Antibody edits against a bacterial thioredoxin family protein

The target is a bacterial protein of the thioredoxin family, and the binder is an antibody Fv with a heavy and a light chain. Residues are numbered sequentially along each chain. Nothing here is measured: every structure and outcome is a computed prediction.

Target sequence: MKFVELKSQEMLEELKKEGKYLLYFKTSTCNVCDVMQEKIKEKFEDIDLSMGLVQIETMPALRGQYLVFSGPTLLVFDGEKEIHRESRFIELDRLERVLDLWLS

Starting binder: VH: QVQLQQSGPGLVKPSQTLSLTCGISGDSVSNTRVAWNWLRQSPSRGLEWLGRTYYRSRWRNDYAVSMKSRITINPDTSRNQFSLQLNSVTPEDTAVYYCARLLLSDKTYYPLGMDVWGRGTLVTVSS VL: QSVLTQPPSASGTPGQRVTISCSGSSSKYEDLGINWYQQVPGKPPKLLIYYNNKRASGVSDRFSGSKSGTSASLAISGLQSEDEADYYCEAVGGSSTGGVFGGGTKLTVL

Predicted starting complex, target first:
Amino acid sequence: MKFVELKSQEMLEELKKEGKYLLYFKTSTCNVCDVMQEKIKEKFEDIDLSMGLVQIETMPALRGQYLVFSGPTLLVFDGEKEIHRESRFIELDRLERVLDLWLS
Amino acid sequence: QVQLQQSGPGLVKPSQTLSLTCGISGDSVSNTRVAWNWLRQSPSRGLEWLGRTYYRSRWRNDYAVSMKSRITINPDTSRNQFSLQLNSVTPEDTAVYYCARLLLSDKTYYPLGMDVWGRGTLVTVSS
Amino acid sequence: QSVLTQPPSASGTPGQRVTISCSGSSSKYEDLGINWYQQVPGKPPKLLIYYNNKRASGVSDRFSGSKSGTSASLAISGLQSEDEADYYCEAVGGSSTGGVFGGGTKLTVL
């Protein structure tokens, strides 16, 4: 899984061109967010998908656009459709199964 | 046709190391679409998964939490086989040991099922 | 601490349909795949069903699997004498977690 730190709306639009992608919302002071991000990196290292990392302080408008109420929040997109969402206590076994069923 | 041939001693003394080998024919130990597993079966604990080795960009291992301190599983690409070493055995380690091939899904490498099994090796731990 | 619970035995007569249950004790089993294996005495387990309901290659369509929440079921229709065996469910998933097996069900064909 490729991690892309999103610093602008233009970078988000480039990510969307991939058609299938993830977004991961975090705050700069969230230790739980960083631990979970590393777990996702390890578990899904070999999966051919991109995850846009959104630091809410850097791009605060996206919080409202995607209805993100807590960090961490992980979103899964198929084109324009949000197909899966997890917040706070991300269940990696659930995510793994969702991704497998989706990409099969 | 994929086949798994197990070898190793059937009697091991307490505190010693249990060592088994699983030879592979009809497939490669380096096949990236599968994982190579060791399991055991006993009347008291039933079927237990012990661990696996597999190649995905690099060699990797997963071990059962209960076994992590004592278990090693290694591939041998030159002989197309993989091994089990279980240290500091006790009579509770007496079981029939199996090697098995686990199929993985194409896109996410999700574990599907163990489609090929060795015939099993009874290992007795006794003085 | 059973993690996957199976009835210790089941029985049926030839031609009938029998089901074998597999129940997870934790909500985490909602998110895991369930496999089924047949083990004839003296032989290794044989994969029947994987990913809840998919038949392994060469397995008769008399075998089917289903899962709802934390509970899974193996169904055997048109029961035959050669179906007499032990049947195990397995929960799979997670990189740090290997398969967790049920205690097994001994099926008797009467």

The site combines an acidic target loop, around Glu45 and Asp46, with a helical stretch from Asp93 to Leu103 that mixes charged and hydrophobic side chains. Each candidate is made from, and compared with, the baseline, the best design so far.

Problem: What would you expect heavy-chain Arg60 to Asn and Lys107 to Phe, with light-chain Asp31 to Tyr and Gly94 to His, to do to binding?

Solution: Probably weaken it greatly, so the baseline stays. The candidate has no reliable modelled placement. In the baseline, Arg60 forms salt bridges with target Glu45 and Asp46, and Asp31 with target Arg94, while Lys107 rests on target Leu103 and Gly94 only grazes the site. Losing the charge pairs may matter, but no edit is isolated.

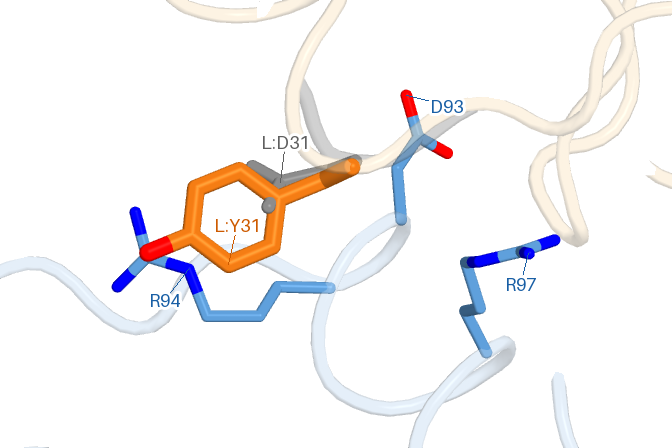
Light-chain Asp31 to Tyr, overlaid on the baseline pose near target Asp93, Arg94 and Arg97, with the old side chain gray, the new one orange and target residues blue. The close-ups each come from a single predicted structure, whose polar contacts are dashed; only those that persist from model to model count as bonds in the text.

Problem: Can light-chain Leu32 to Asn be regarded as beneficial for engaging the target?

Solution: No, it is predicted to be strongly detrimental and is dropped. Leu32, in CDR-L1, lies against target Asp93, and with Asn no dependable complex emerges. Perhaps this spot wants some nonpolar surface, which an amide supplies poorly.

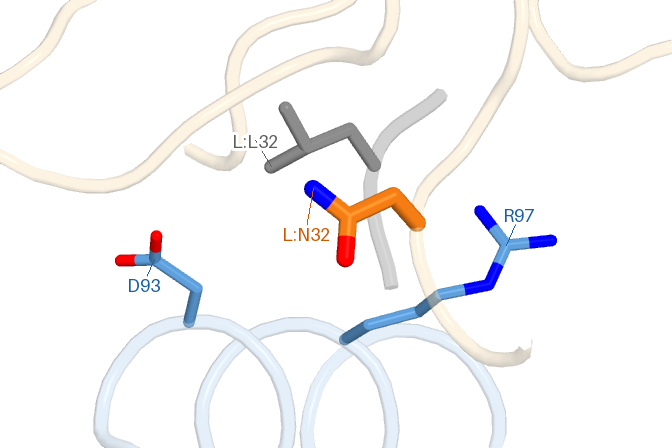
Light-chain Leu32 to Asn, with target Asp93 and Arg97.

Problem: Should I expect heavy-chain Asp106 to Ser and Tyr109 to His, with light-chain Leu32 to Thr, to boost binding?

Solution: No, expect a steep decline, and the baseline stands. The binder's position becomes uncertain. Tyr109 lies against target Asp46 in the baseline and Leu32 against target Asp93, while Asp106 has no lasting contact. The smaller replacements may weaken this packing, though the blame cannot be divided.

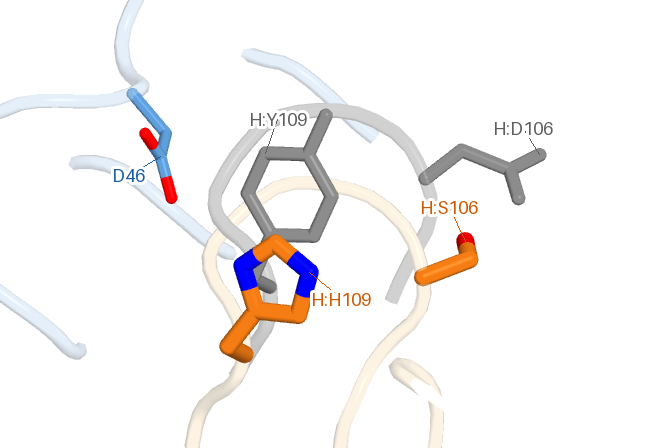
Heavy-chain Tyr109 to His and Asp106 to Ser, with target Asp46.

Problem: What would you expect light-chain Leu32 to Thr, Gly33 to Thr, Gly93 to Arg and Gly98 to Pro to do to binding?

Solution: Probably strengthen it, and all four edits enter the baseline. Position 32 leaves target Asp93 and just brushes Arg97, while Thr33 packs against Arg97, which glycine only grazed. Arg93 skims target Asp93, and position 98 still has no stable contact.

Nearby, light-chain Asp31 gains a salt bridge to target Arg97, Tyr51 shifts its packing from Arg97 to Asp100, and Ser95 gains a backbone hydrogen bond to Glu96. Replacing flexible glycines may steady the loops, but the credit belongs to the set.

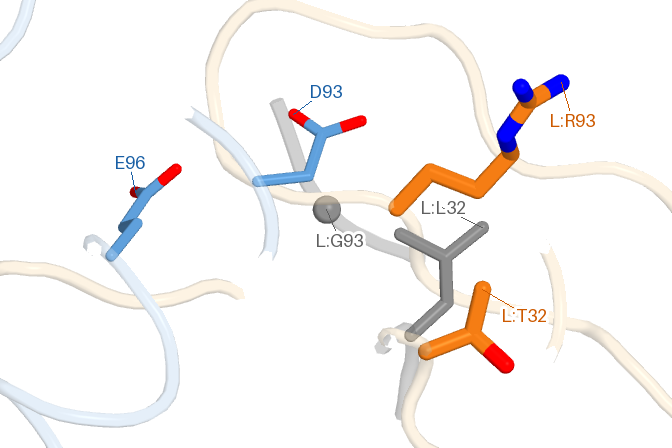
Light-chain Leu32 to Thr and Gly93 to Arg, with target Asp93 and Glu96.

Problem: Can the reversal, light-chain Thr32 to Leu, be regarded as beneficial?

Solution: No, it is predicted to be about neutral, so Thr stays. Leu trades a faint touch on target Arg97 for packing on Asp93. The preceding gain therefore seems to come from the other edits. Both Leu and Thr carry methyl groups, which Asn lacks, and that may be why both are tolerated.

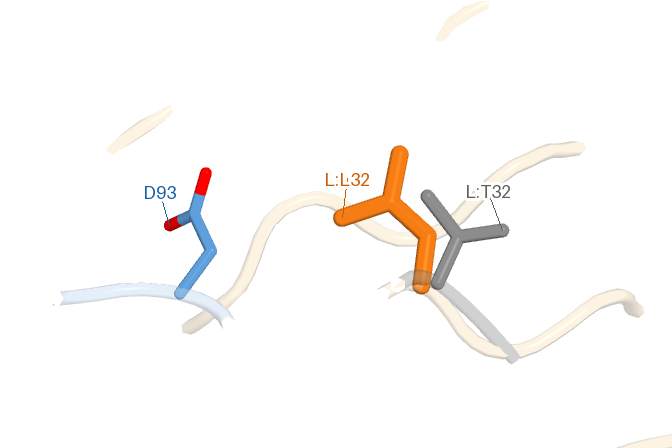
Light-chain Thr32 to Leu, with target Asp93.

Problem: Should I expect heavy-chain Arg58 to Asn and Lys107 to Ser, with light-chain Tyr51 to Ala and Thr97 to Arg, to boost binding?

Solution: No, a large decline is likely, and none is kept. The binder adopts a different pose, with Ser107 hydrogen-bonded to the backbone of target Gly71 and Ala51 against target Phe69. Gone are Arg58's salt bridge to Glu45, Lys107's packing on Leu103, Thr97's hydrogen bond to Asp93, and Tyr51's contacts with Asp100 and Leu101. Together, these losses may leave too little to hold the original orientation.

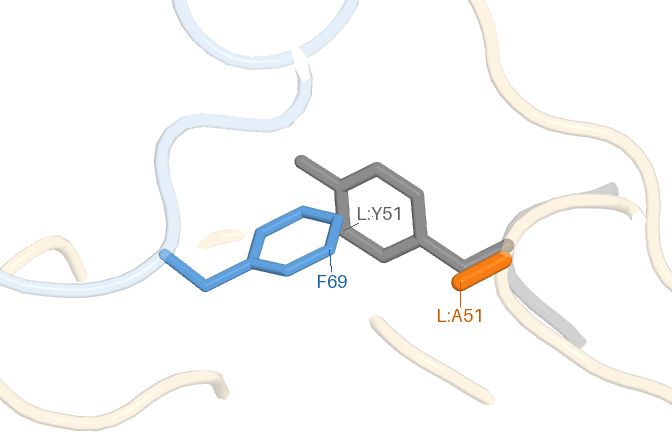
Light-chain Tyr51 to Ala, with target Phe69 and the old binder overlaid on the new pose.

Problem: What would you expect heavy-chain Asp106 to Ser, on its own, to do to binding?

Solution: Probably strengthen it, and it joins the baseline. Neither side chain at this CDR-H3 position holds the target, so direct contacts do not explain the gain. Removing a negative charge may suit a site rich in acids.

Elsewhere, heavy-chain Tyr109 gains a hydrogen bond to target Asp46, light-chain Arg93 a salt bridge to Glu91, and light-chain Ser95 a backbone hydrogen bond to Asp93. Heavy-chain Arg56 and Arg58 lose their bridges to the acidic loop. An edit from an earlier losing group can thus help in another setting.

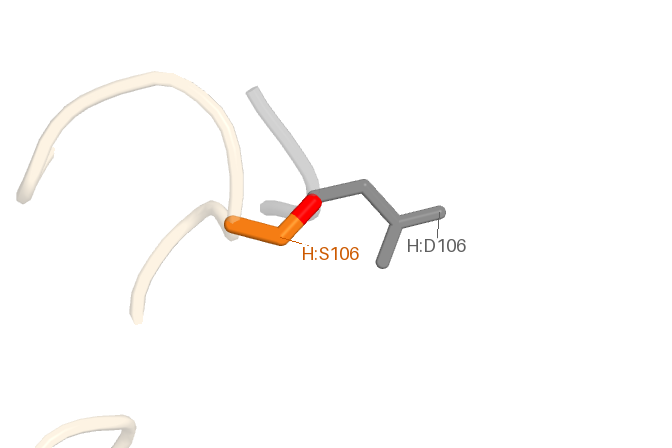
Heavy-chain Asp106 to Ser, with no target residue near enough to draw.

Problem: Can heavy-chain Arg58 to Lys, Arg60 to Lys and Ser105 to Arg be regarded as beneficial?

Solution: Yes, a benefit is predicted, and all three are carried forward. Arg58 and Arg60 only graze target Glu42 beforehand. Now Lys60 forms salt bridges with Glu45 and Asp46, though Lys58 has no lasting contact. At position 105, serine's hydrogen bond to target Asp100 becomes a salt bridge, with packing on Asp100 and Ser104.

Heavy-chain Arg56 regains its bridge to Asp46 as Tyr109 loses its hydrogen bond there, and Thr108 takes over target Leu103 from Lys107. A backbone hydrogen bond to target Arg97 passes from light-chain Asp31 to Thr32. Better charge pairing plausibly explains the joint gain.

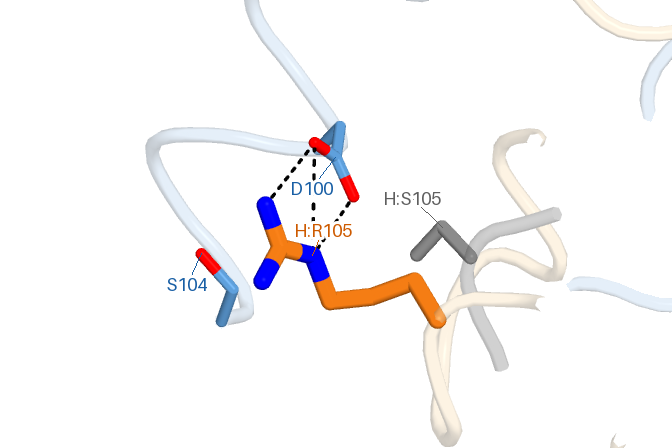
Heavy-chain Ser105 to Arg, with target Asp100 and Ser104.

Problem: Should I expect heavy-chain Lys60 to Arg, Thr108 to Gly and Tyr110 to Val, with light-chain Asp31 to Leu, to boost binding?

Solution: No, expect a sharp fall, leaving the baseline unchanged. No trustworthy pose is found. Arg60 keeps the positive charge, but Gly removes the side chain that meets target Ile47, Asp100 and Leu103. Val removes the ring lying across target Glu96, Arg97 and Asp100, and Leu cannot form a salt bridge with Arg94. Any of these could contribute.

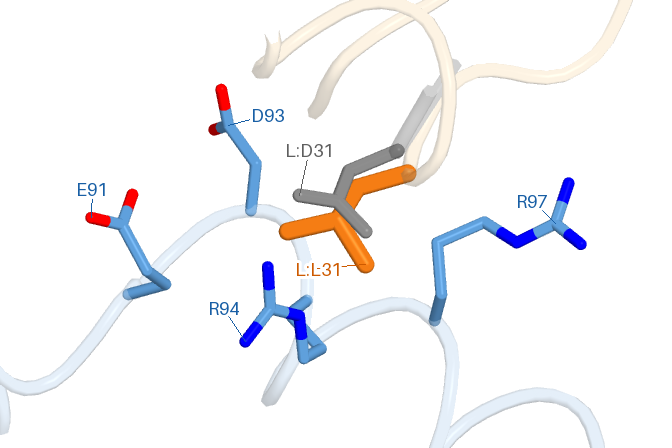
Light-chain Asp31 to Leu, overlaid on the baseline pose near target Glu91, Asp93, Arg94 and Arg97.

Problem: What would you expect heavy-chain Arg105 to Ser and Lys107 to Tyr, with light-chain Thr33 to Asp and Ser96 to Gly, to do to binding?

Solution: Probably weaken it considerably, so the edits are discarded. Asp33 gains a salt bridge to target Arg97, and Tyr107 packs on Leu103. However, position 105 falls back to a hydrogen bond with target Asp100, and position 96 loses its hydrogen bond to Lys43. Heavy-chain Arg56's bridge to Asp46 also goes, as does light-chain Thr32's backbone bond to Arg97. The new contacts apparently fail to compensate.

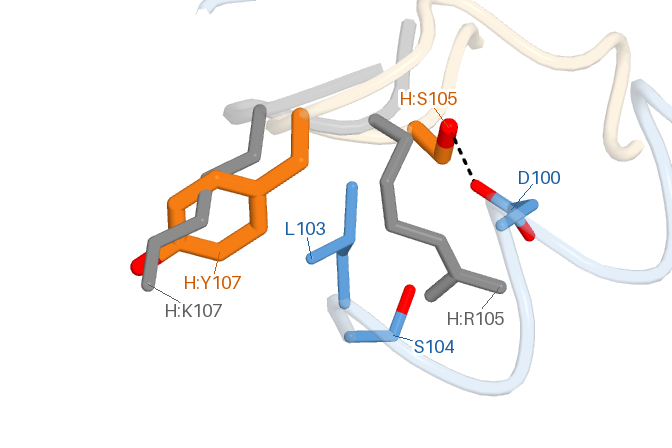
Heavy-chain Lys107 to Tyr and Arg105 to Ser, with target Asp100, Leu103 and Ser104.

Problem: Can heavy-chain Thr108 to His be regarded as beneficial?

Solution: No, it is predicted to be very detrimental, and Thr remains. His keeps the packing on target Ile47, Asp100 and Leu103 and the hydrogen bond to Asp100, and even reaches Ser104. Light-chain Thr32 loses its backbone bond to target Arg97, but the contacts hardly explain so large a drop. The spot may need threonine's compact, branched shape.

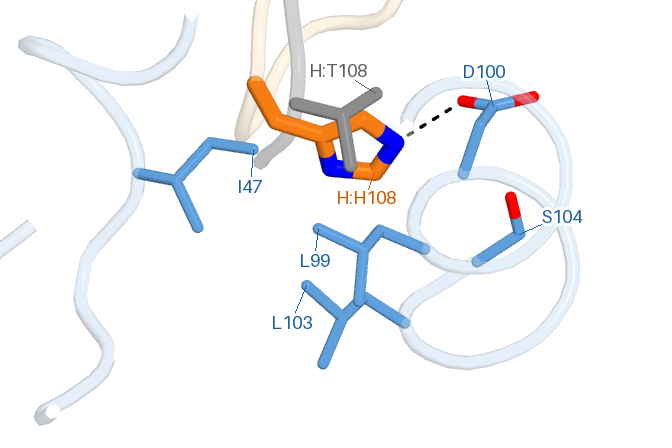
Heavy-chain Thr108 to His, with target Ile47, Leu99, Asp100, Leu103 and Ser104.

Problem: Should I expect heavy-chain Arg105 to Glu to boost binding?

Solution: No, a severe decline is likely, and Arg stays. The candidate has no credible placement. Arg pairs with target Asp100 and Ser can hydrogen-bond to it, whereas Glu would bring a like charge and probably repel it.

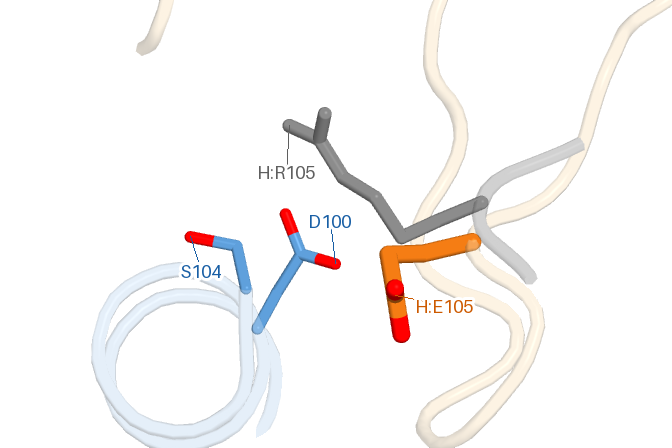
Heavy-chain Arg105 to Glu, with target Asp100 and Ser104.

Problem: What would you expect light-chain Asp31 to Phe, Thr33 to Arg, Tyr51 to Phe and Ser95 to Arg to do to binding?

Solution: Probably weaken it a great deal, so the baseline holds. Arg33 forms a salt bridge with target Asp100. Arg95 forms bridges with Asp46 and Glu96, packs on Ile47 and bonds to the backbone of Lys43. But Phe31 gives up the bridge to target Arg94, and Phe51, lacking a hydroxyl, loses the hydrogen bond to Asp100 along with its close packing. Added salt bridges evidently do not guarantee a better prediction.

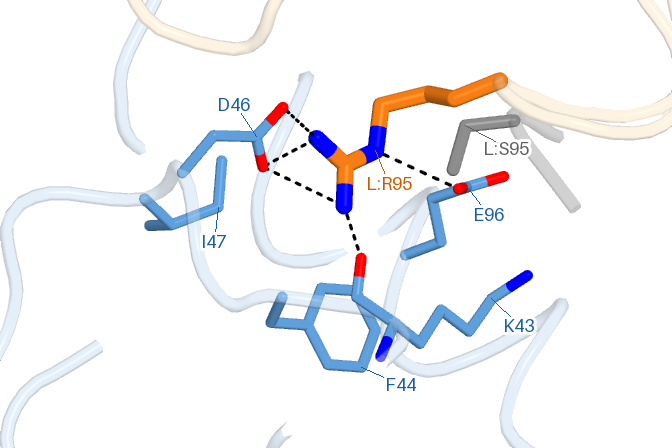
Light-chain Ser95 to Arg, with target Lys43, Phe44, Asp46, Ile47 and Glu96.

Problem: Can heavy-chain Arg105 to Thr, Thr108 to Asn and Tyr109 to Phe, with light-chain Asp31 to Glu, be regarded as beneficial?

Solution: No, they are predicted to be highly detrimental and are not adopted. The modelled pose is unreliable. Thr105 cannot form a salt bridge with target Asp100, and Asn108 offers less nonpolar surface to Ile47 and Leu103. Phe109 keeps the ring that meets target Asp46, and Glu31 the charge that meets Arg94, but their separate effects are unknown.

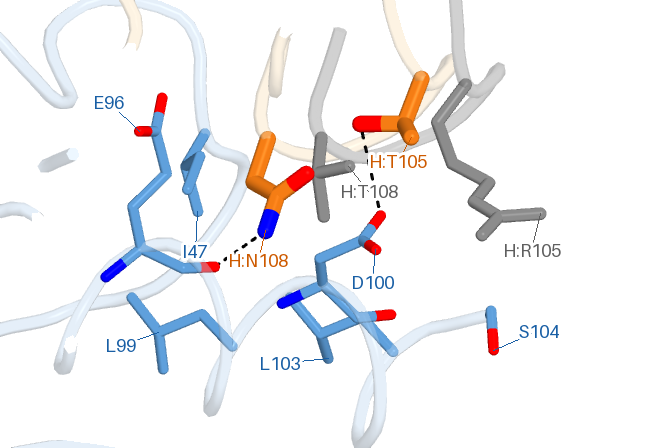
Heavy-chain Thr108 to Asn and Arg105 to Thr, with target Ile47, Glu96, Leu99, Asp100, Leu103 and Ser104.

The best design overall carries heavy-chain Lys58, Lys60, Arg105 and Ser106, and light-chain Thr32, Thr33, Arg93 and Pro98. It is predicted to bind far better than the start, with a confidently modelled interface.

Final binder: VH: QVQLQQSGPGLVKPSQTLSLTCGISGDSVSNTRVAWNWLRQSPSRGLEWLGRTYYRSKWKNDYAVSMKSRITINPDTSRNQFSLQLNSVTPEDTAVYYCARLLLRSKTYYPLGMDVWGRGTLVTVSS VL: QSVLTQPPSASGTPGQRVTISCSGSSSKYEDTTINWYQQVPGKPPKLLIYYNNKRASGVSDRFSGSKSGTSASLAISGLQSEDEADYYCEAVRGSSTPGVFGGGTKLTVL

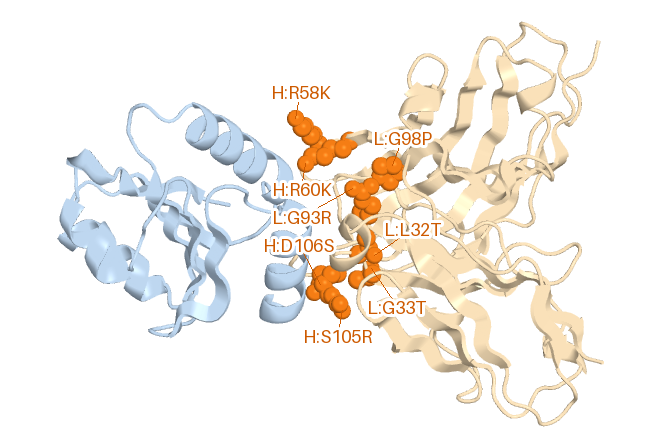
The whole final complex, with the target pale blue, the binder pale orange and side chains that differ from the start as orange spheres.

The predictions favor positive side chains facing the target's acids: heavy-chain Arg56 and Lys60 at Glu45 and Asp46, and heavy-chain Arg105 at Asp100. They also favor compact Thr at heavy-chain 108, against target Ile47, Asp100 and Leu103, and neutral Ser over Asp at heavy-chain 106.

Other contacts look worth keeping, though they are edited only in groups. Heavy-chain Tyr109 packs on target Asp46 and Tyr110 along the helix, and light-chain Tyr51 hydrogen-bonds to Asp100. Light-chain Asp31 pairs with target Arg94, while Ser95 and Ser96 hydrogen-bond to Glu96 and Lys43. Light-chain 32 accepts Thr or Leu.

The predictions argue against Glu at heavy-chain 105, His at heavy-chain 108 and Asn at light-chain 32, and against trading several established contacts for new ones at once.